Student: The target is a DUF4286 family protein from unclassified Flavobacteriales.

Target sequence: MIIYNVTVTLNENIHSRWVEWIRHEHIPEVLSTRLFKKAVLSRIISDKELTYAIAYYAENSSKLESYKKNYSNQLRQKSFEKFGDSALSFRTELEFIDEFVI

Starting nanobody, numbered sequentially: QVQLQESGGGSVQPGGSLTLSCAASGYTDDIKVMGWFRQAPGKENEGVAAIYLSDGYPTYADSVKGRFTISRDNAKDTVYLRMNSLKPEDTAIYYCASGRLGGLYPNLYDYWGQGTQVTVSS

The two are predicted to dock like this:
Amino acid sequence: MIIYNVTVTLNENIHSRWVEWIRHEHIPEVLSTRLFKKAVLSRIISDKELTYAIAYYAENSSKLESYKKNYSNQLRQKSFEKFGDSALSFRTELEFIDEFVI
Amino acid sequence: QVQLQESGGGSVQPGGSLTLSCAASGYTDDIKVMGWFRQAPGKENEGVAAIYLSDGYPTYADSVKGRFTISRDNAKDTVYLRMNSLKPEDTAIYYCASGRLGGLYPNLYDYWGQGTQVTVSS
């Protein structure tokens, strides 16, 4: 399983609008590709910056490669048209190793 | 099992108005989003409007913004699509759908109504 993690730093002036958009429009659009099994939205605890992490879970690297090939550029363009430089993103790809639950 | 029942379809002149209703019944505890989709002859199913039942957040297709309004009742088991300033290109079968996550993306919706015809004749 691969975790496609998107970290987004926001300007304060678009914060509420970005959160409404990411929860109700963007994450549903990414999941509509059926290339990810789930998404987890989290906020970085910081007094210096306004930063969110979205962890998208792909079953394997083939699913993630298909997303990057067929959808990623289009969806990034939509985000840029809406928020421009007020929402800056960084991406990392993680191999899922294990989950520990009590 | 969730059942969706649409009503309010019909024929109108261009510039006219209709209000569609969709009532959800059965096992409804899992429903978080309800939406309206439409299919014109020879075209793919497209999202029209959706509403998150918990907070009433609406989403609209660009083609209907400012003309259509989605809303829900206080019991959160019925949604409405008020369609104003109707155009011939709005002619389609309109489907109600429900699911746990949706927006305007039909493949995220688990339950579908039978559809109601809306005809806007010139």

All structures and effects here are computed predictions, not measurements.

In the binder's CDR3, L101 rests against target P28 and L31. Might the L101T variant be expected to bind more poorly?

Tutor: No; it should bind better, and it becomes the reference. T101 meets the same residues, while binder N107 now leans on target R34. A large hydrophobic side chain seems unnecessary at 101, though the contacts don't fully explain the gain.

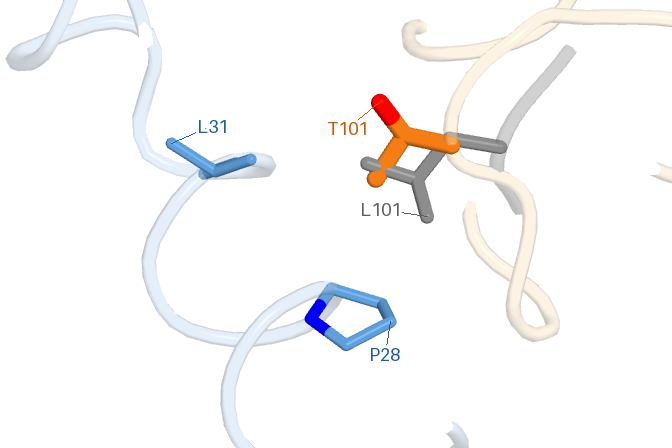
L101T beside target P28 and L31, with the old side chain gray, the new one orange and target residues blue. Only one of the repeated predictions is pictured each time, with dashes for its possible hydrogen bonds; the description keeps to bonds found in a majority of the models.

Student: In CDR2, S54 grazes target R23, and D55 forms a salt bridge with R23 and a hydrogen bond with H24. In CDR3, G103 brushes target H24 and P28, and Y105 covers P28, E29 and S32. Would S54D+D55P+G103P+Y105D make the binder better?

Tutor: Probably not; it looks far worse, with no reliable placement on the target. Prolines may strain the loops, and D105 could repel target E29, but the causes can't be separated.

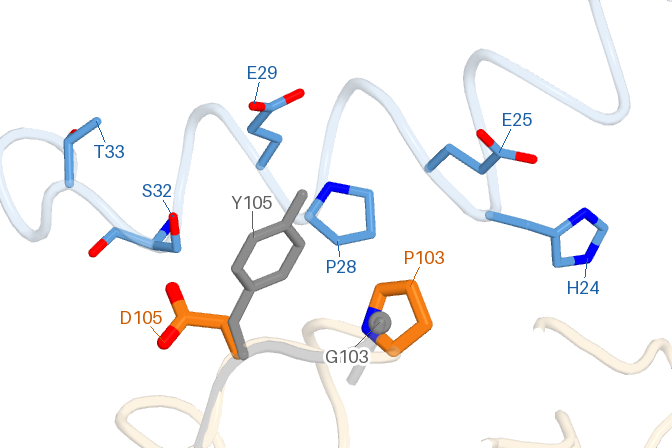
Y105D and G103P, overlaid on the earlier pose, near target H24, E25, P28, E29 and S32.

Student: Does D55T+G103H, at two of those same positions, strengthen binding?

Tutor: Yes, predicted binding strengthens, and this becomes the reference. T55 gives up the salt bridge but both hydrogen-bonds to and rests against target H24. H103 lies against target E25 and P28, plausibly filling space glycine left empty. Binder Y57 picks up a hydrogen bond to E25, while T101 eases off P28. Either replacement could be responsible.

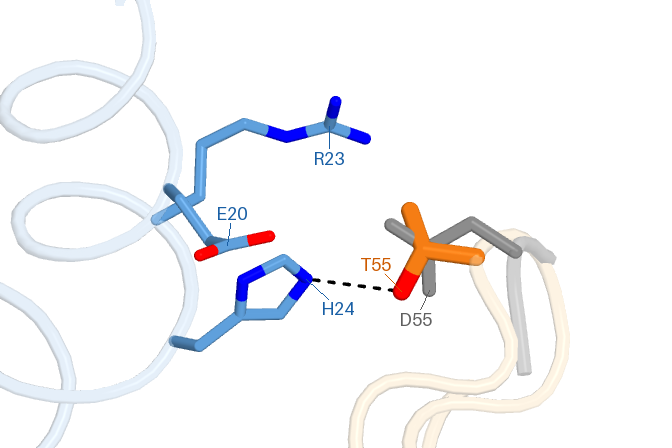
D55T beside target E20, R23 and H24.

Student: Y105 sits over target P28, E29 and S32. Gain, loss or no change from Y105F?

Tutor: No change is predicted, so the reference stays. F105 covers the same patch, although binder H103 loses its packing with P28. The hydroxyl appears dispensable.

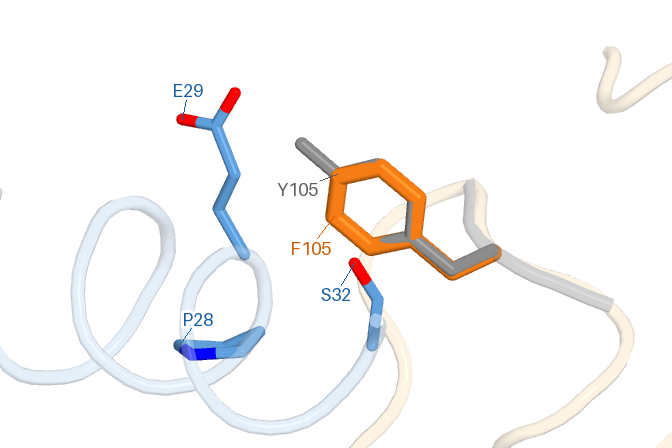
Y105F beside target P28, E29 and S32.

Student: T55 touches and hydrogen-bonds to target H24. Predict the outcome of T55E on complex formation.

Tutor: It is predicted to be about unaffected, and T55 stays. E55 keeps the hydrogen bond and reaches target R23 for a salt bridge, but loses the packing against H24, perhaps an even trade.

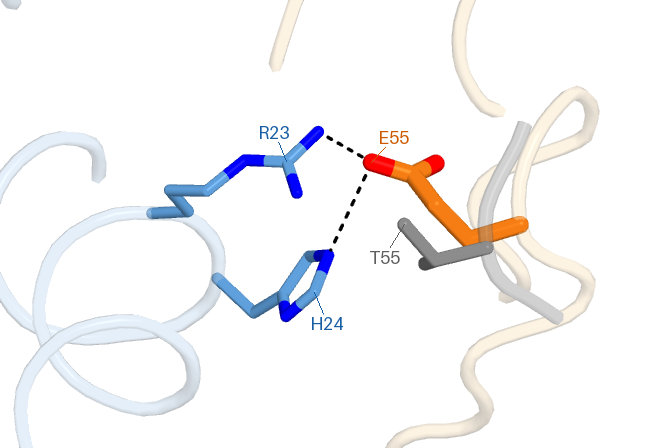
T55E beside target R23 and H24.

Student: Y52 lies against target H24 and hydrogen-bonds to its backbone, and T55 also holds H24. Y57 contacts target E20, H24 and E25, while L108 in CDR3 meets P28, L31 and S32. Suppose Y52R+T55A+Y57S+L108K were present. Would this be a poorer binder?

Tutor: Yes, a far poorer one in the prediction, with no trustworthy pose. Both rings around target H24 disappear and a charge enters a largely nonpolar contact; either could hurt.

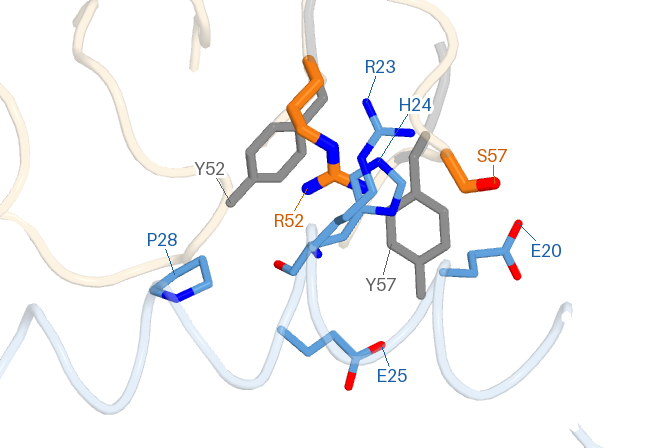
Y52R and Y57S, overlaid on the earlier pose, near target E20, R23, H24, E25 and P28.

Student: Y52 and Y57 flank target H24, H103 meets E25 and P28, and Y105 covers P28, E29 and S32. Might Y52D+Y57W+H103K+Y105N be expected to bind more poorly?

Tutor: Yes, much poorer binding is expected, and the complex is uncertain. Three rings give way to polar side chains and another grows, which probably spoils the fit.

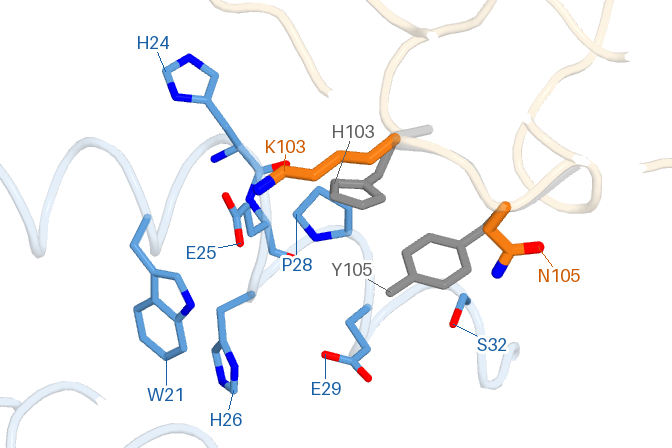
Y105N and H103K, overlaid on the earlier pose, near target H24, E25, P28, E29 and S32.

Student: Y105 touches the acidic target E29, along with P28 and S32. Would Y105R make the binder better?

Tutor: Probably not; it looks far worse, with no convincing pose. This replacement stands alone, so the loss traces to position 105. Since phenylalanine is tolerated, the patch seems to need a flat ring more than a complementary charge.

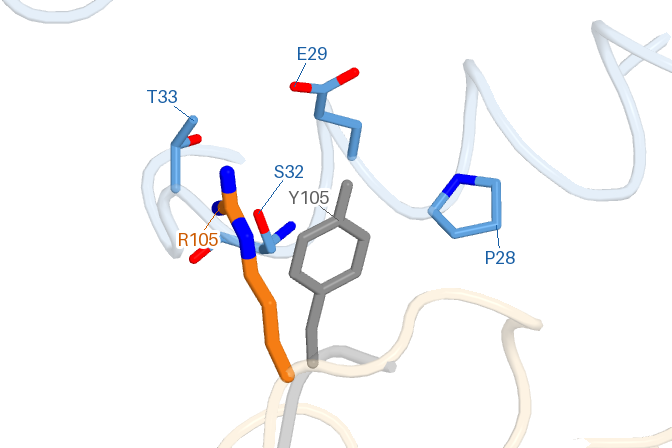
Y105R, overlaid on the earlier pose, near target P28, E29, S32 and T33.

Student: T101 now only skims target P28 and L31. Y57 meets E20, H24 and E25, and Y105 and L108 share P28 and S32. Does Y57Q+T101F+Y105I+L108F strengthen binding?

Tutor: No, predicted binding gets much weaker, and no dependable pose emerges. Lost rings at 57 and 105, or crowding at 101 and 108, could explain it.

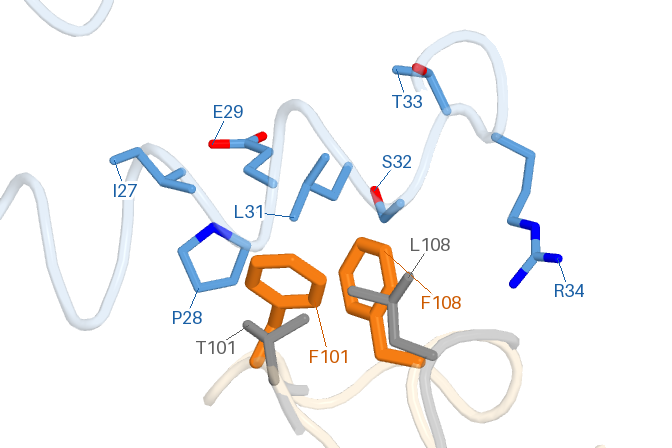
L108F and T101F, overlaid on the earlier pose, near target P28, L31, S32 and R34.

Student: With T55 against target H24 and T101 lightly touching P28 and L31, is it gain, loss or no change from T55D+T101L?

Tutor: A predicted loss. Both starting residues return: D55 retains only the hydrogen bond to target H24, and L101 presses on P28 and L31, while binder H103 slips off P28. More contact at 101 doesn't guarantee a better design.

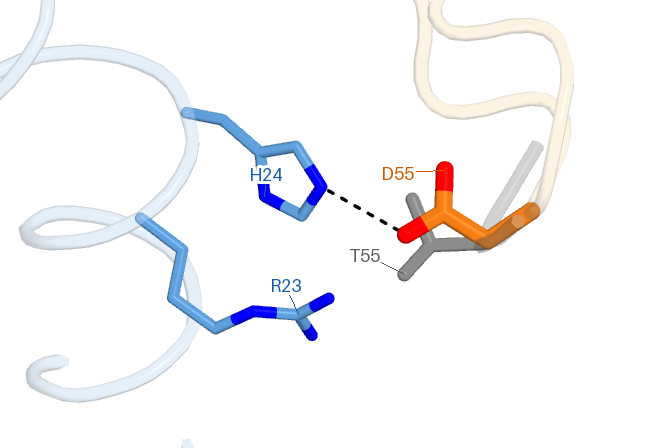
T55D beside target R23 and H24.

Student: T55 hydrogen-bonds to target H24, and Y105 spans P28, E29 and S32. Predict the outcome of T55V+Y105S on complex formation.

Tutor: It is predicted to be strongly disfavoured, with no settled placement. Valine has threonine's shape without its hydroxyl, and serine can't cover what a ring covers. Both may contribute.

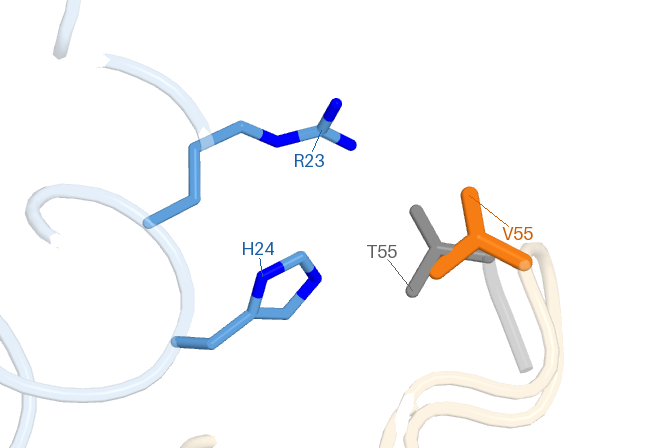
T55V, overlaid on the earlier pose, near target R23 and H24.

Student: S54 grazes target R23, T55 holds H24, Y57 meets E20, H24 and E25, and Y105 covers P28, E29 and S32. With S54T+T55E+Y57R+Y105F, would the binder be poorer?

Tutor: Yes, predicted to be poorer. E55 and R57 form salt bridges with target R23 and E20 respectively, and both touch H24. F105 keeps its patch, but T54 makes no lasting contact, the hydrogen bond to E25 goes, and binder H103 leaves P28. T55E and Y105F are each neutral alone, so suspicion falls on Y57R or S54T.

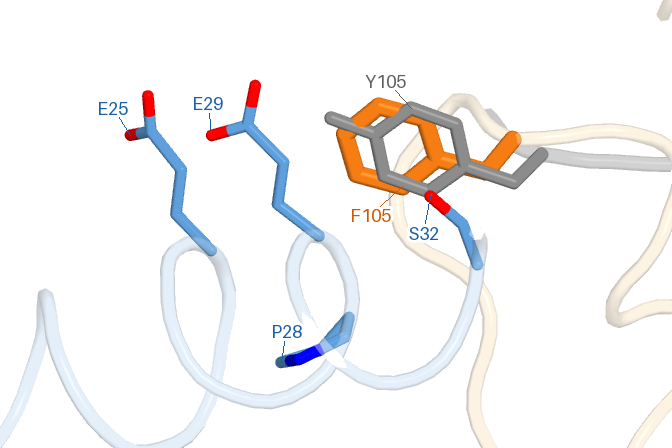
Y105F beside target E25, P28, E29 and S32.

Student: Y57 lies by target E20, H24 and E25, and T101 skims P28 and L31. Might Y57K+T101Y be expected to bind more poorly?

Tutor: Yes, far poorer binding is expected, and the pose is unreliable. Lysine may be no substitute for a ring, even near glutamates, or tyrosine may crowd position 101.

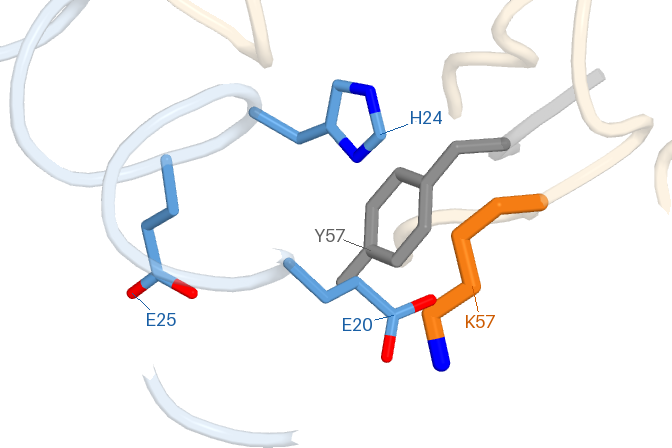
Y57K beside target E20, H24 and E25.

Student: N107 in CDR3 hydrogen-bonds to the backbone of target S32, and holds R34 through its own backbone and by packing. Y105 covers P28, E29 and S32. Would Y105D+N107I make the binder better?

Tutor: Probably not; it looks much worse, with no credible complex. Aspartate puts a negative charge by target E29, and isoleucine's side chain can't hydrogen-bond. Losing the ring at 105 might be enough.

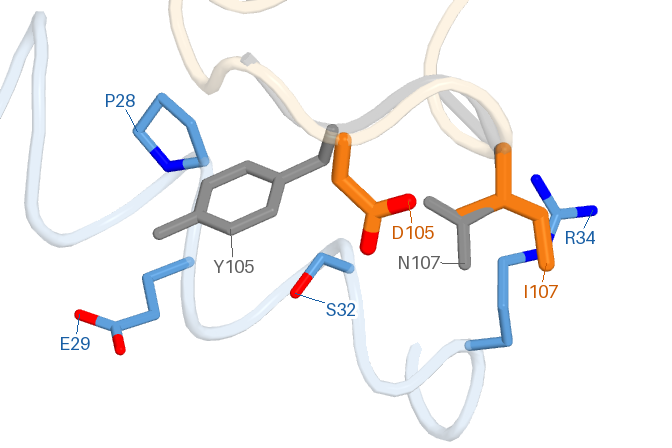
Y105D and N107I, overlaid on the earlier pose, near target P28, E29, S32 and R34.

Student: Y52 and Y57 flank target H24, while T101 lightly, and L108 more fully, touch P28 and L31. Does Y52Q+Y57N+T101F+L108M strengthen binding?

Tutor: No, modelled binding is much weaker, and the placement is doubtful. Amides can hydrogen-bond but probably can't replace the rings' broad surfaces. The CDR3 replacements may add to the damage.

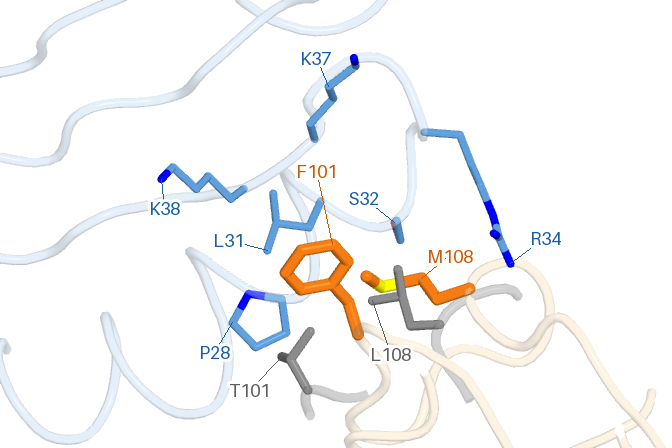
L108M and T101F near target P28, L31, S32 and R34.

Student: Y57 touches target E20 and H24 and hydrogen-bonds to E25, and G102 in CDR3 brushes P28. Gain, loss or no change from Y57F+G102W?

Tutor: A large predicted loss, with no secure pose. Tryptophan may not fit where glycine sits, though the missing hydroxyl at 57 can't be ruled out.

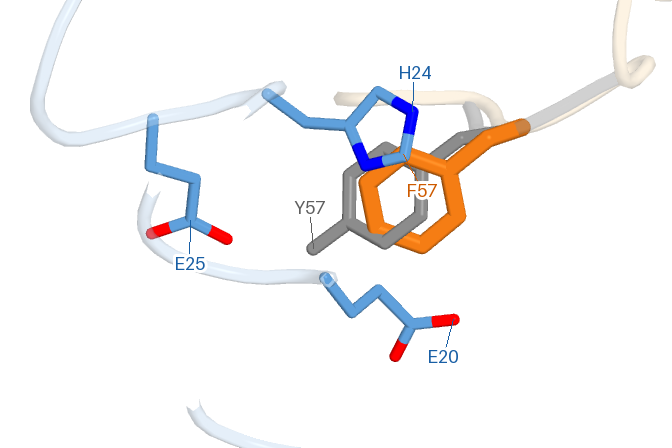
Y57F, overlaid on the earlier pose, near target E20, H24 and E25.

Student: T55 holds target H24, P58 in CDR2 has no lasting contact, H103 meets target E25 and P28, and Y105 covers P28, E29 and S32. Predict the outcome of T55E+P58T+H103Y+Y105F on complex formation.

Tutor: It is predicted to be favoured, and this becomes the reference. E55 forms a salt bridge with target R23 and keeps both interactions with H24. Y103 and F105 cover the same residues as their predecessors, T58 stays clear, and binder Y57 loses its hydrogen bond to E25. Since T55E and Y105F are each neutral alone, the larger ring at 103 or altered loop flexibility at 58 may matter, but neither is isolated.

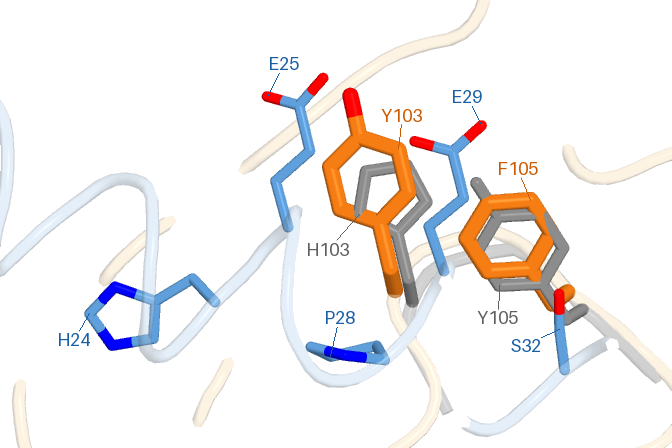
Y105F and H103Y beside target H24, E25, P28, E29 and S32.

Student: T101 skims target P28 and L31, Y103 meets E25 and P28, N107 hydrogen-bonds to the S32 backbone, and L108 touches P28, L31 and S32. With T101I+Y103A+N107D+L108F, would the binder be poorer?

Tutor: Yes, predicted to be far poorer. I101 only grazes target L31, A103 grazes H24 and P28, and D107 loses the hydrogen bond and merely brushes R34. F108 keeps L31 and S32 but not P28. Binder Y57 regains its hold on E25, apparently too little to offset a looser CDR3.

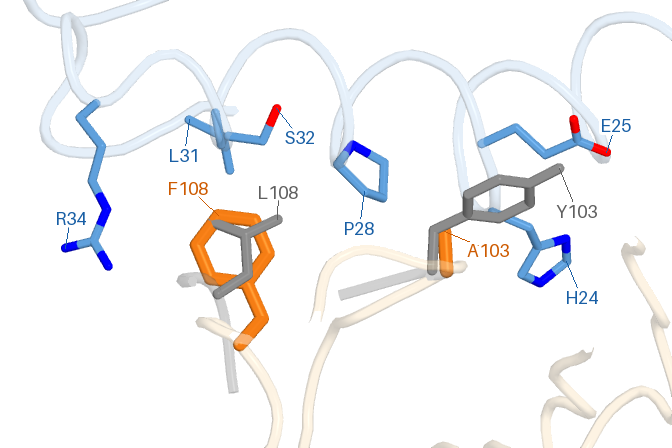
L108F and Y103A near target H24, E25, P28, L31, S32 and R34.

Student: L108 nestles among target P28, L31 and S32. Might L108F alone be expected to bind more poorly?

Tutor: Yes, much poorer binding is expected, with no reliable pose. Phenylalanine is hydrophobic too, so its size or rigid shape is the likely problem. This may also account for some of the earlier losses involving F108.

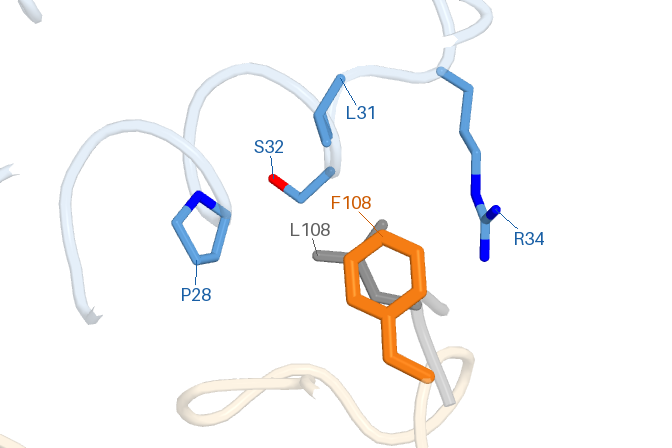
L108F, overlaid on the earlier pose, near target P28, L31, S32 and R34.

Student: Which design is best overall?

Tutor: The one carrying D55E+P58T+L101T+G103Y+Y105F relative to the start. It is predicted to bind far better, with a confidently modelled interface.

Final sequence: QVQLQESGGGSVQPGGSLTLSCAASGYTDDIKVMGWFRQAPGKENEGVAAIYLSEGYTTYADSVKGRFTISRDNAKDTVYLRMNSLKPEDTAIYYCASGRTGYLFPNLYDYWGQGTQVTVSS

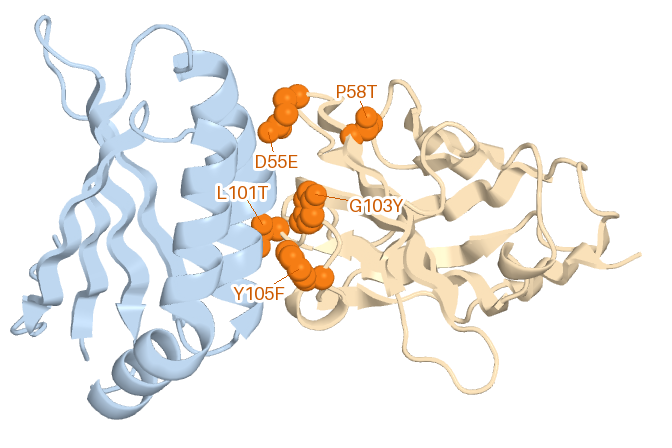
The final complex, with the target pale blue, the binder pale orange and side chains that differ from the start as orange spheres.

Student: What does this target want from a binder?

Tutor: The predictions favor shape-matched packing along its helical surface from E20 to S32. In the binder's CDR2, that means tyrosines at 52 and 57 around target H24, and a hydrogen-bonding side chain at 55, either threonine or a glutamate that also reaches target R23. In CDR3, they favor rings at 103 and 105 and leucine at 108 around target P28, a small threonine at 101, and asparagine at 107 for the target S32 backbone.

The clearest things to avoid are arginine at 105 and phenylalanine at 108. Giving up the CDR2 tyrosines or adding bulk at 101 or 102 also looks unfavourable, though that evidence comes from combined replacements. Extra salt bridges alone are not expected to improve binding.